The binder covers a broad surface on the tail fiber assembly protein of Siccibacter turicensis. Near the target's N-terminus, a strand and a short helix present aromatic, polar and charged side chains. Farther along the chain, a helical stretch displays leucines and tyrosines among charged residues, and a region of loops and strand lies between the two.

Target sequence: MEKYLYSALSDNFYLTTEKARYIANGAWPSDGIEVSEAAFVEFTQAAPAGKIRGADKKGRPAWMDAPSLTLDEMVALDELKKQRMKSYANAYINEQQWAARLSLGRITEAEKNHFNQWLDYLDALEAIDVSDAPDILWPTPPVEQAS

The starting design is a 77-residue minibinder with three helices: MSEEERRKEELYDLFAQYAYLMQKFMELLREGSPESKEEAKKVFARIMEVNQKIGRIDPAAEENLWNNLAPYYRFVQ

Modelled complex:
């Protein structure tokens, strides 16, 4: 048995070793087909330019022509991307408890520097005007520290 | 259980939740009624929440899932 299944109906990959877990969640696919690890790696990466993932006639993952987007659709996707990146950064900052540590005098200099890097990243995200799609230069998030 | 094993168990639970939600989402898009489209918006938001939790454990997995999820957003505007 291959390590992965692909389901055309859900456009999703499944770990075959976790079948019991998917069943417990009501998620085991009815249409899963076995795919190689190489196929899993290829089709879970960023799509080539102008392509999106979909299923071919045999239910296998394939690169399909991406639909043309209107300018309004491009702006909406960029707004979604911006909000997703901000949400991730805020959640990461909150998990570190840096604001509480700072106010109680329990923050280290290294933690303070990391906090400032993430705040600078949030400022850069907030400054983005999504109406400039598709020419947006997205900032790179700071490196996360292992805890 | 080691910390590494605990994070992996949490990650796989999130993958199963993601799988369930993607199945529900795609069913709702295929149904296509106004009620199904409204529910699909709610399910899409929950998929994004699950994917954010995945990203706390495995940022590469989150990015890969988001790259496939984002093209569906135009259906839930």
């Amino acid at each position: 048995m291959e390590k992965y299944l692909y389901s055309a109906l859900s456009d999703n990959f499944y770990l075959t070793t976790e079948k019991a877990r998917y069943i417990a969640n009501g998620a085991w696919p009815s249409d899963g087909i076995e795919v190689s690890e190489a196929a899993f790696v290829e089709f879970t990466q960023a799509a080539p330019a102008g392509k999106i993932r979909g299923a071919d006639k045999k239910g296998r993952p394939a690169w399909m022509d991406a639909p043309s987007l209107t300018l309004d659709e491009m702006v909406a996707l960029d707004e979604l991307k911006k909000q997703r990146m901000k949400s991730y950064a805020n959640a990461y900052i909150n998990e570190q408890q840096w604001a509480a540590r700072l106010s109680l005098g329990r923050i280290t200099e290294a933690e303070k520097n990391h906090f400032n890097q993430w705040l600078d990243y949030l400022d850069a995200l907030e400054a983005i005007d999504v109406s400039d799609a598709p020419d947006i230069l997205w900032p790179t998030p700071p490196v996360e520290q292992a805890s | 259980m080691s910390e590494e094993e605990r994070r992996k168990e949490e990650l796989y639970d999130l993958f199963a939740q993601y799988a369930y939600l993607m199945q529900k989402f795609m069913e709702l898009l295929r149904e296509g009624s106004p009620e199904s489209k409204e529910e699909a918006k709610k399910v899409f938001a929950r998929i994004m929440e699950v994917n954010q939790k995945i990203g706390r454990i495995d940022p590469a997995a989150e990015e890969n899932l988001w790259n496939n999820l984002a093209p569906y957003y135009r259906f839930v505007q």

All structures and binding effects here are computed, and none has been tested by experiment. Changes always refer to binder residues, and each mutant is built from the running best, initially the starting design.

The first mutant is D13N/A16S/M22F/Y73E. Binder D13 forms a salt bridge with target R21, A16 rests on target R21, Y22 and N25, M22 grazes target S10 and D11, and Y73 lies on target A76, L77 and L80. If these changes are made, binding is predicted to be far poorer. No reliable pose emerges. Removing a charge pair and placing a carboxylate against leucines are both plausible costs.

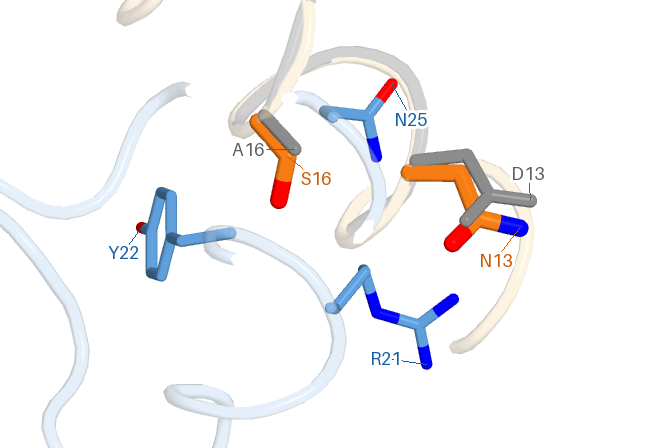
A16S and D13N overlaid on the earlier pose near target R21, Y22 and N25, with old side chains gray, new ones orange and target residues blue. Each close-up shows one of several predicted models, with close polar atoms joined by dashes; the text counts only contacts that most of the models share.

Y73H alone replaces the tyrosine on target A76, L77 and L80. This binder is a stronger predicted hit and becomes the running best. Histidine keeps those contacts, adds target L69 and E73, and hydrogen bonds to the latter's backbone. A compact ring with a polar edge seems to suit a greasy patch bordered by backbone groups.

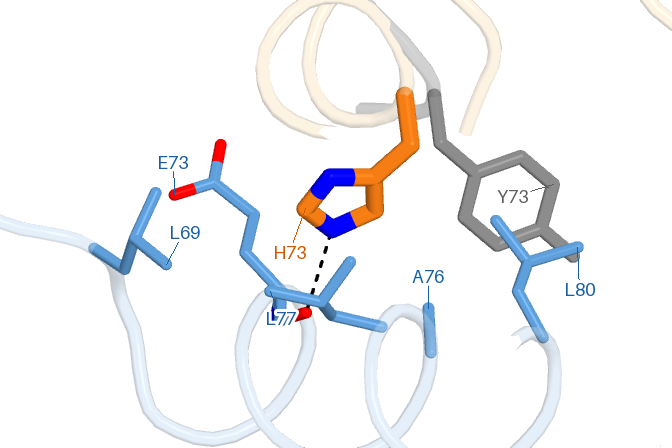
Y73H beside target L69, E73, A76, L77 and L80.

In Y18H/Q52L/G55A/P71Q, the outgoing Y18 touches target N12, Q52 hydrogen bonds to target S87, G55 has no steady partner, and P71 sits on target I52. The modeled grip tightens, and all four changes are carried forward. L52 spreads over target S87, Y88 and A91, while A55 meets Y88. Q71 keeps target I52 and bonds to the backbone of target R53, whereas H18 only brushes N12. Added nonpolar cover around Y88 is a likely benefit, although no single change can be credited.

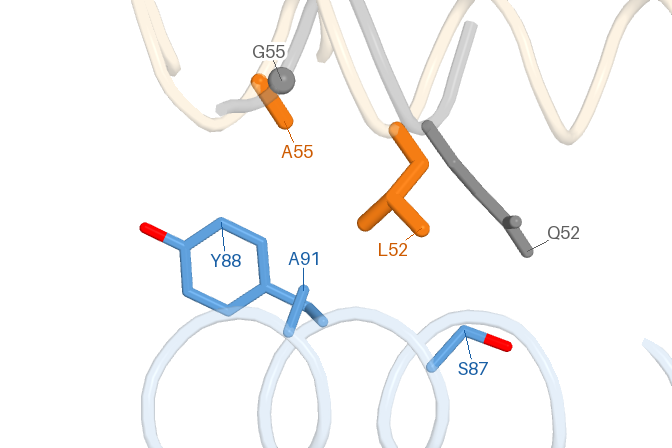
Q52L and G55A against target S87, Y88 and A91.

Y20L/Q23S/M26I/L52Y alters that leucine and three residues of the first helix. Y20 skims target N25 to A27, M26 touches target S10, and Q23 contacts S10 while hydrogen bonding to target Y14 and the A27 backbone. If the binder takes on these changes, engagement will likely be impaired. L20 and I26 behave much as before, but S23 loses the hydrogen bonds, and Y52 bonds to target S87 while leaving Y88 and A91. Either loss could contribute.

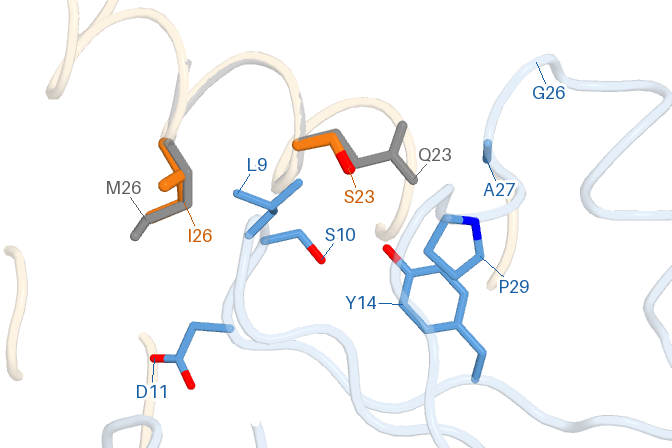
Q23S and M26I near target S10, Y14 and A27.

Next comes Y12L/A19S/L52M/E62I. Y12 lies across target L15, E18 and R21, A19 meets target Y14 and Y22, L52 covers the target's Y88 patch, and E62 pairs with target R84. With these changes, binding is likely to be much poorer. L12 misses target L15, M52 retains only Y88, and I62 trades the salt bridge for contact with target M85. S19 adds a hydrogen bond to target N12, apparently too little to compensate.

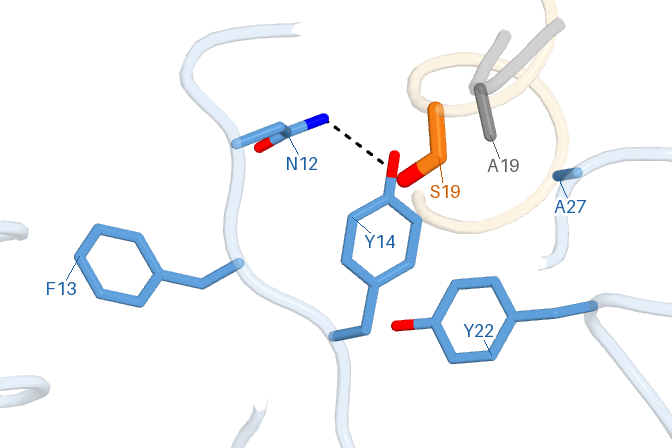
A19S among target N12, Y14 and Y22.

Y12Q/Y20F/E63H/H73R replaces Y12 on target L15, E18 and R21, the lightly engaged Y20, E63 in its salt bridge with target R84, and H73 on the target's leucines. The result is a far weaker predicted hit, with no dependable pose. Two contacting rings and a charge pair disappear together, so the cause is unresolved.

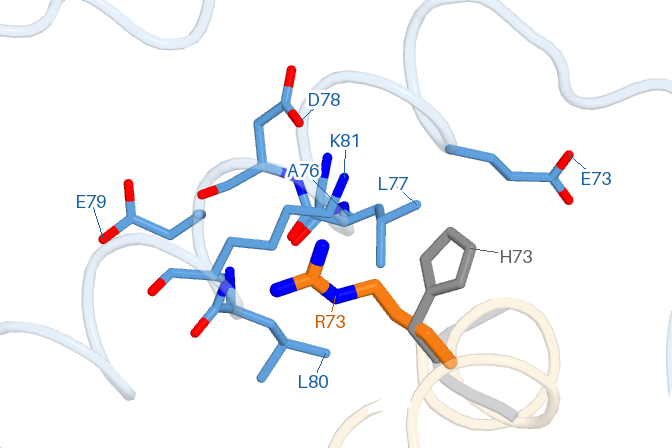
H73R overlaid on the earlier pose near target E73, A76, L77 and L80.

H18Y/M22K/Q23G/H73F changes two marginal residues, H18 near target N12 and M22 near target S10 and D11, along with the hydrogen-bonding Q23 and H73. The computed grip neither tightens nor loosens, and the running best stands. Y18 regains N12, and K22 bonds to the S10 and D11 backbone, though close to the like charge of target R53. G23 loses its bonds, and F73 keeps target A76, L77 and L80 without histidine's backbone bond. Gains may offset losses, or the lost bonds may matter little.

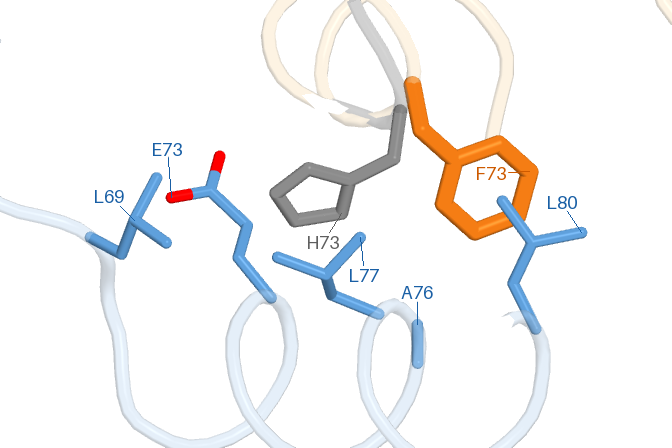
H73F beside target L69, A76, L77 and L80.

Y20V shortens the tyrosine that skims target N25, G26 and A27. If the binder takes it on, engagement will likely be preserved, and the change is not kept. Valine settles against N25, suggesting that this peripheral site does not need a ring.

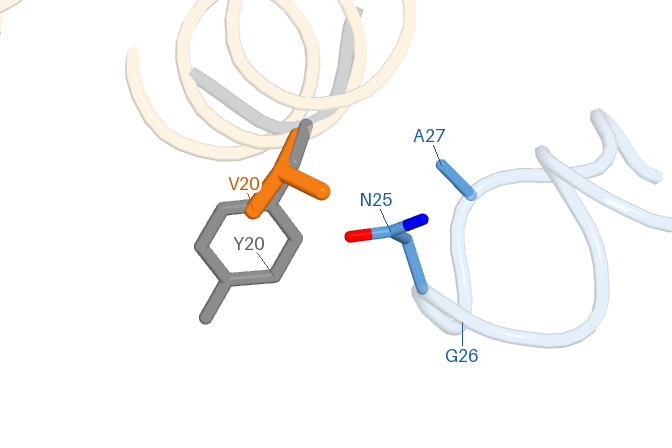
Y20V near target N25, G26 and A27.

R74K exchanges one basic residue for another where arginine lies on target P67 and E73. If it is made, binding is expected to be poorer. Lysine retains only E73, and elsewhere binder N67 loses its hold on target T44 and Q45. Keeping the charge is apparently no guarantee of keeping the fit.

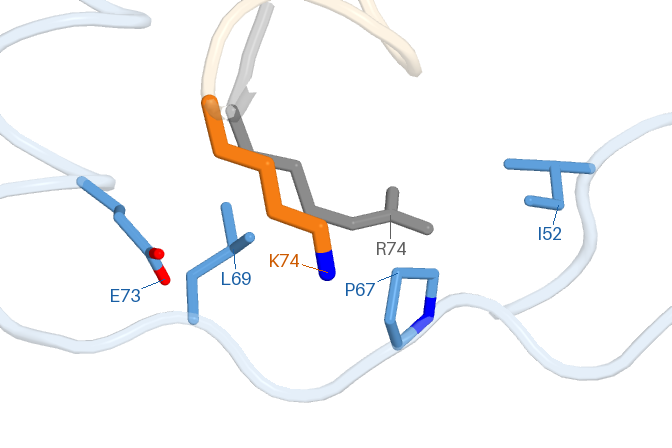
R74K near target P67 and E73.

E9Q neutralizes a glutamate that forms a salt bridge with target R21. This binder is a weaker predicted hit than the running best. Glutamine still hydrogen bonds to R21, and some contacts shift elsewhere. Since the two side chains are nearly the same size, the charge itself probably matters.

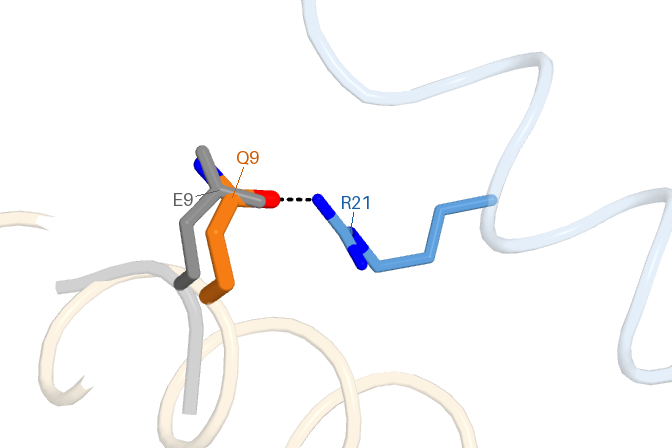
E9Q facing target R21.

Y20L/E63W/Q71F/H73W replaces the peripheral Y20, E63 at target R84, Q71 at target I52 and R53, and H73 at the target's leucines. The modeled grip loosens sharply. L20 meets target A27, but W63 finds no steady partner. F71 touches target I52 and P67 without the backbone bond, and W73 loses target L69, L80 and its own backbone bond. The larger aromatics seem unable to repay the lost polar interactions.

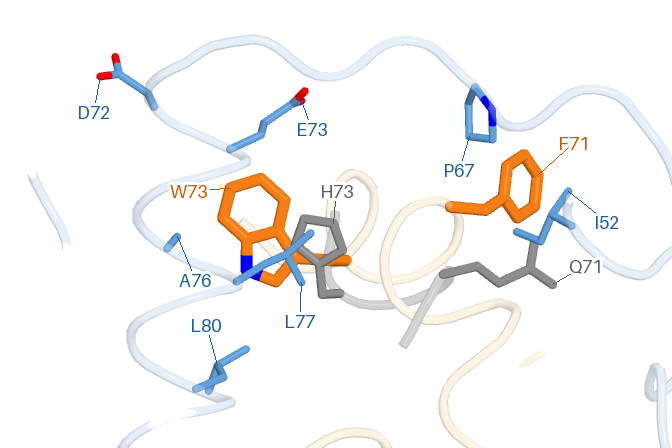
H73W and Q71F near target I52, P67, E73, A76 and L77.

In F15L/Q23S/S36A/I54M, the outgoing F15 rests on target L15 and Q23 bonds to target Y14 and A27, while S36 and I54 have no steady target contact. With these changes, engagement will likely be preserved, so the running best stays. The new leucine and serine scarcely reach the target, and A36 and M54 remain uninvolved. Having now been lost twice without a net penalty, Q23's hydrogen bonds look dispensable.

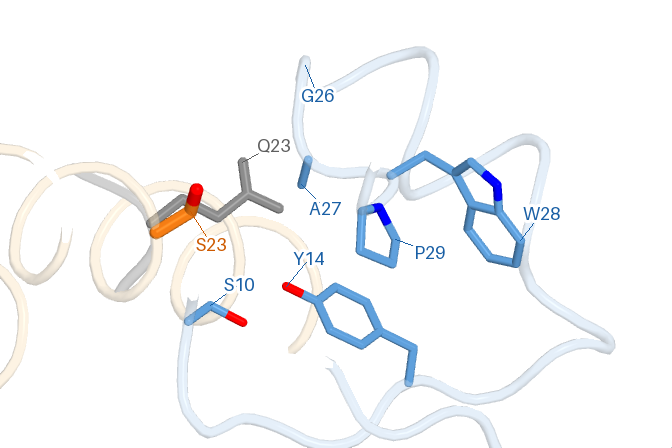
Q23S near target S10, Y14 and A27.

N64R lengthens a residue that touches target T44. If it is made, binding is likely to be comparable, and it is not adopted. Arginine keeps T44 and reaches target F40, but gains no salt bridge, which may be why the extra reach earns nothing.

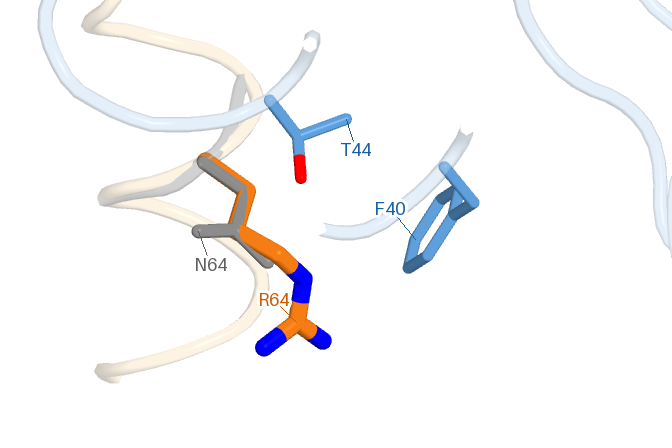
N64R beside target F40 and T44.

F44L/A55L/E63K/Q77R alters F44 on target L80, A55 on target Y88, E63 at target R84, and Q77 on target E73 and A76. This binder is a much weaker predicted hit. L44 scarcely reaches L80, and K63 and R77 have no steady partners. L55 still meets Y88, but binder L52 loses target A91. Reversing the charge near R84 and crowding the Y88 patch are possible causes.

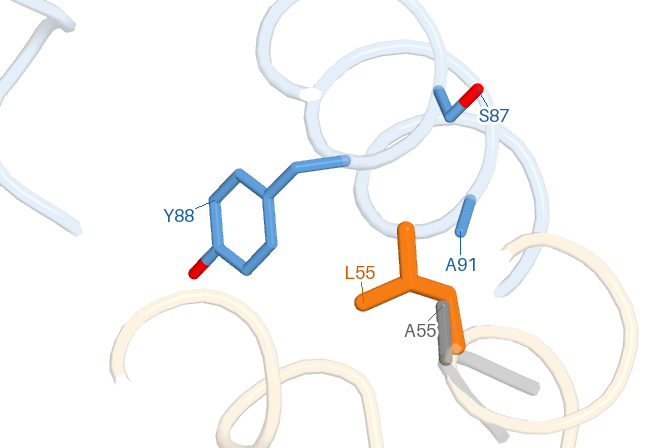
A55L near target S87, Y88 and A91, with the old binder overlaid on the new pose.

Y12L/F15Q/Q71F/Y72A replaces Y12 and F15, which both touch target L15, Q71, which bonds to the target's R53 backbone, and Y72, which bonds to target D11. The predicted grip loosens greatly. Neither new residue in the first helix holds target L15, and both hydrogen bonds vanish, although F71 adds target P67. Uncovering that leucine may contribute, but the effects cannot be separated.

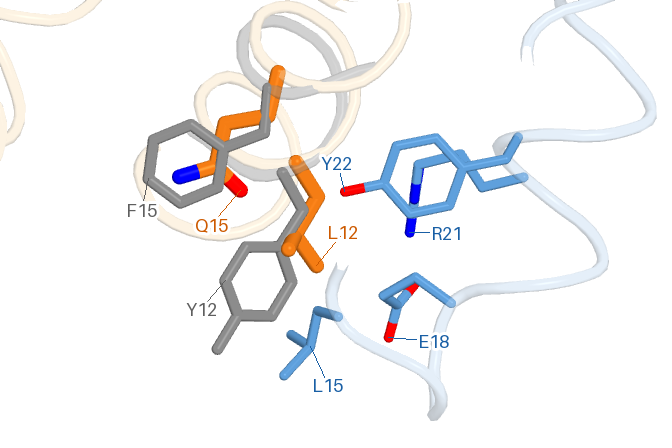
Y12L and F15Q near target L15, E18, R21 and Y22.

R56A truncates an arginine that lies on target Y88 and Y92, hydrogen bonds to Y88, and forms salt bridges with target E95 and E144. If the binder takes it on, engagement will likely be preserved, leaving the running best in place. Alanine makes no steady contact. Perhaps the arginine's interactions only just repay the cost of immobilizing it and stripping away water.

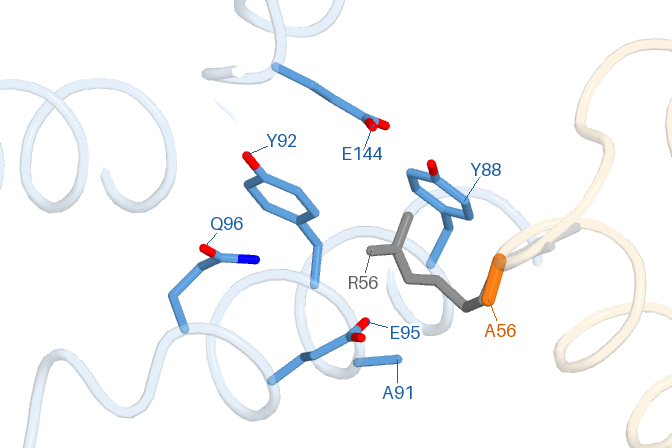
R56A near target Y88, Y92, E95 and E144.

R74V puts a short, branched residue in place of the arginine on target P67 and E73. Binding is expected to be comparable, and arginine stays. Valine keeps only E73, just as lysine does. Neither the charge nor the P67 contact therefore seems essential, and the local contacts do not explain why lysine fares worse.

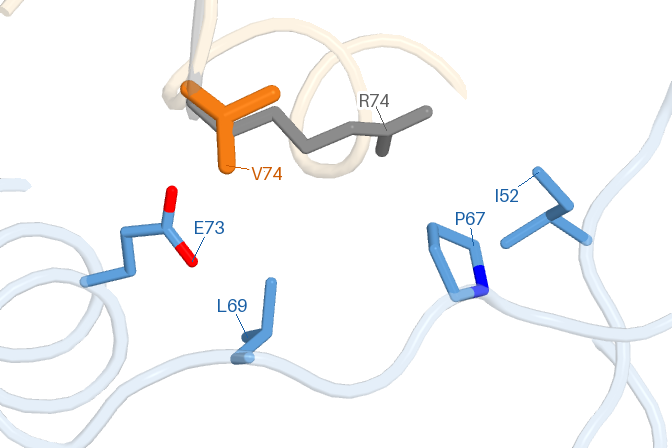
R74V near target P67 and E73.

A16I enlarges the alanine nestled against target R21, Y22 and N25. This binder is a weaker predicted hit. Isoleucine touches the same residues, but binder F15, Q23 and N67 lose contacts with target L15, S10 and T44, respectively. The added bulk probably nudges the binder out of position.

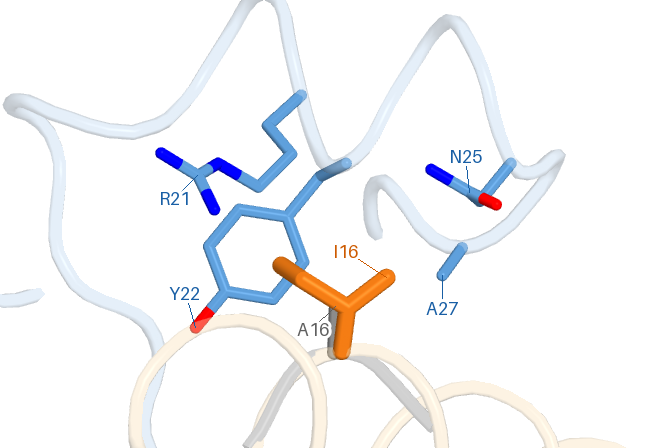
A16I against target R21, Y22 and N25.

The best design overall carries Y18H/Q52L/G55A/P71Q/Y73H. It has a confidently modeled interface and is predicted to bind far better than the start.

Final sequence: MSEEERRKEELYDLFAQHAYLMQKFMELLREGSPESKEEAKKVFARIMEVNLKIARIDPAAEENLWNNLAQYHRFVQ

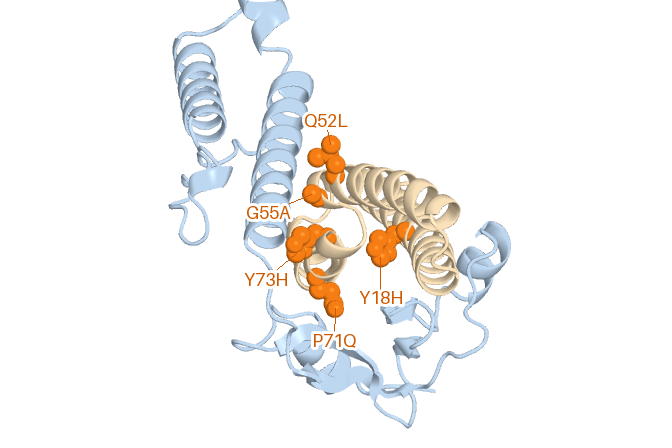
The final complex, with the target pale blue, the binder pale orange and side chains that differ from the start as orange spheres.

On the binder's first helix, the predictions favor an acid at position 9 facing target R21 and a small residue at 16. On the third, they favor a compact ring at 73 against target A76, L77 and L80, where histidine outperforms tyrosine. Each of these preferences rests on a single change.

Combined changes give more tentative support to leucine at binder position 52 and alanine at 55 over target Y88, and to a hydrogen-bonding glutamine at 71. They also favor keeping binder Y12 on target L15 and the acids at 13, 62 and 63 beside target R21 and R84, since every mutant replacing one of these is predicted to bind far worse. Binder positions 20, 23, 56 and 64 appear more forgiving, however many interactions their side chains display. The predictions argue against neutralizing or reversing the acids that face the target's arginines, adding bulk at 16, placing lysine at 74 and, less certainly, putting a charged or oversized side chain at 73.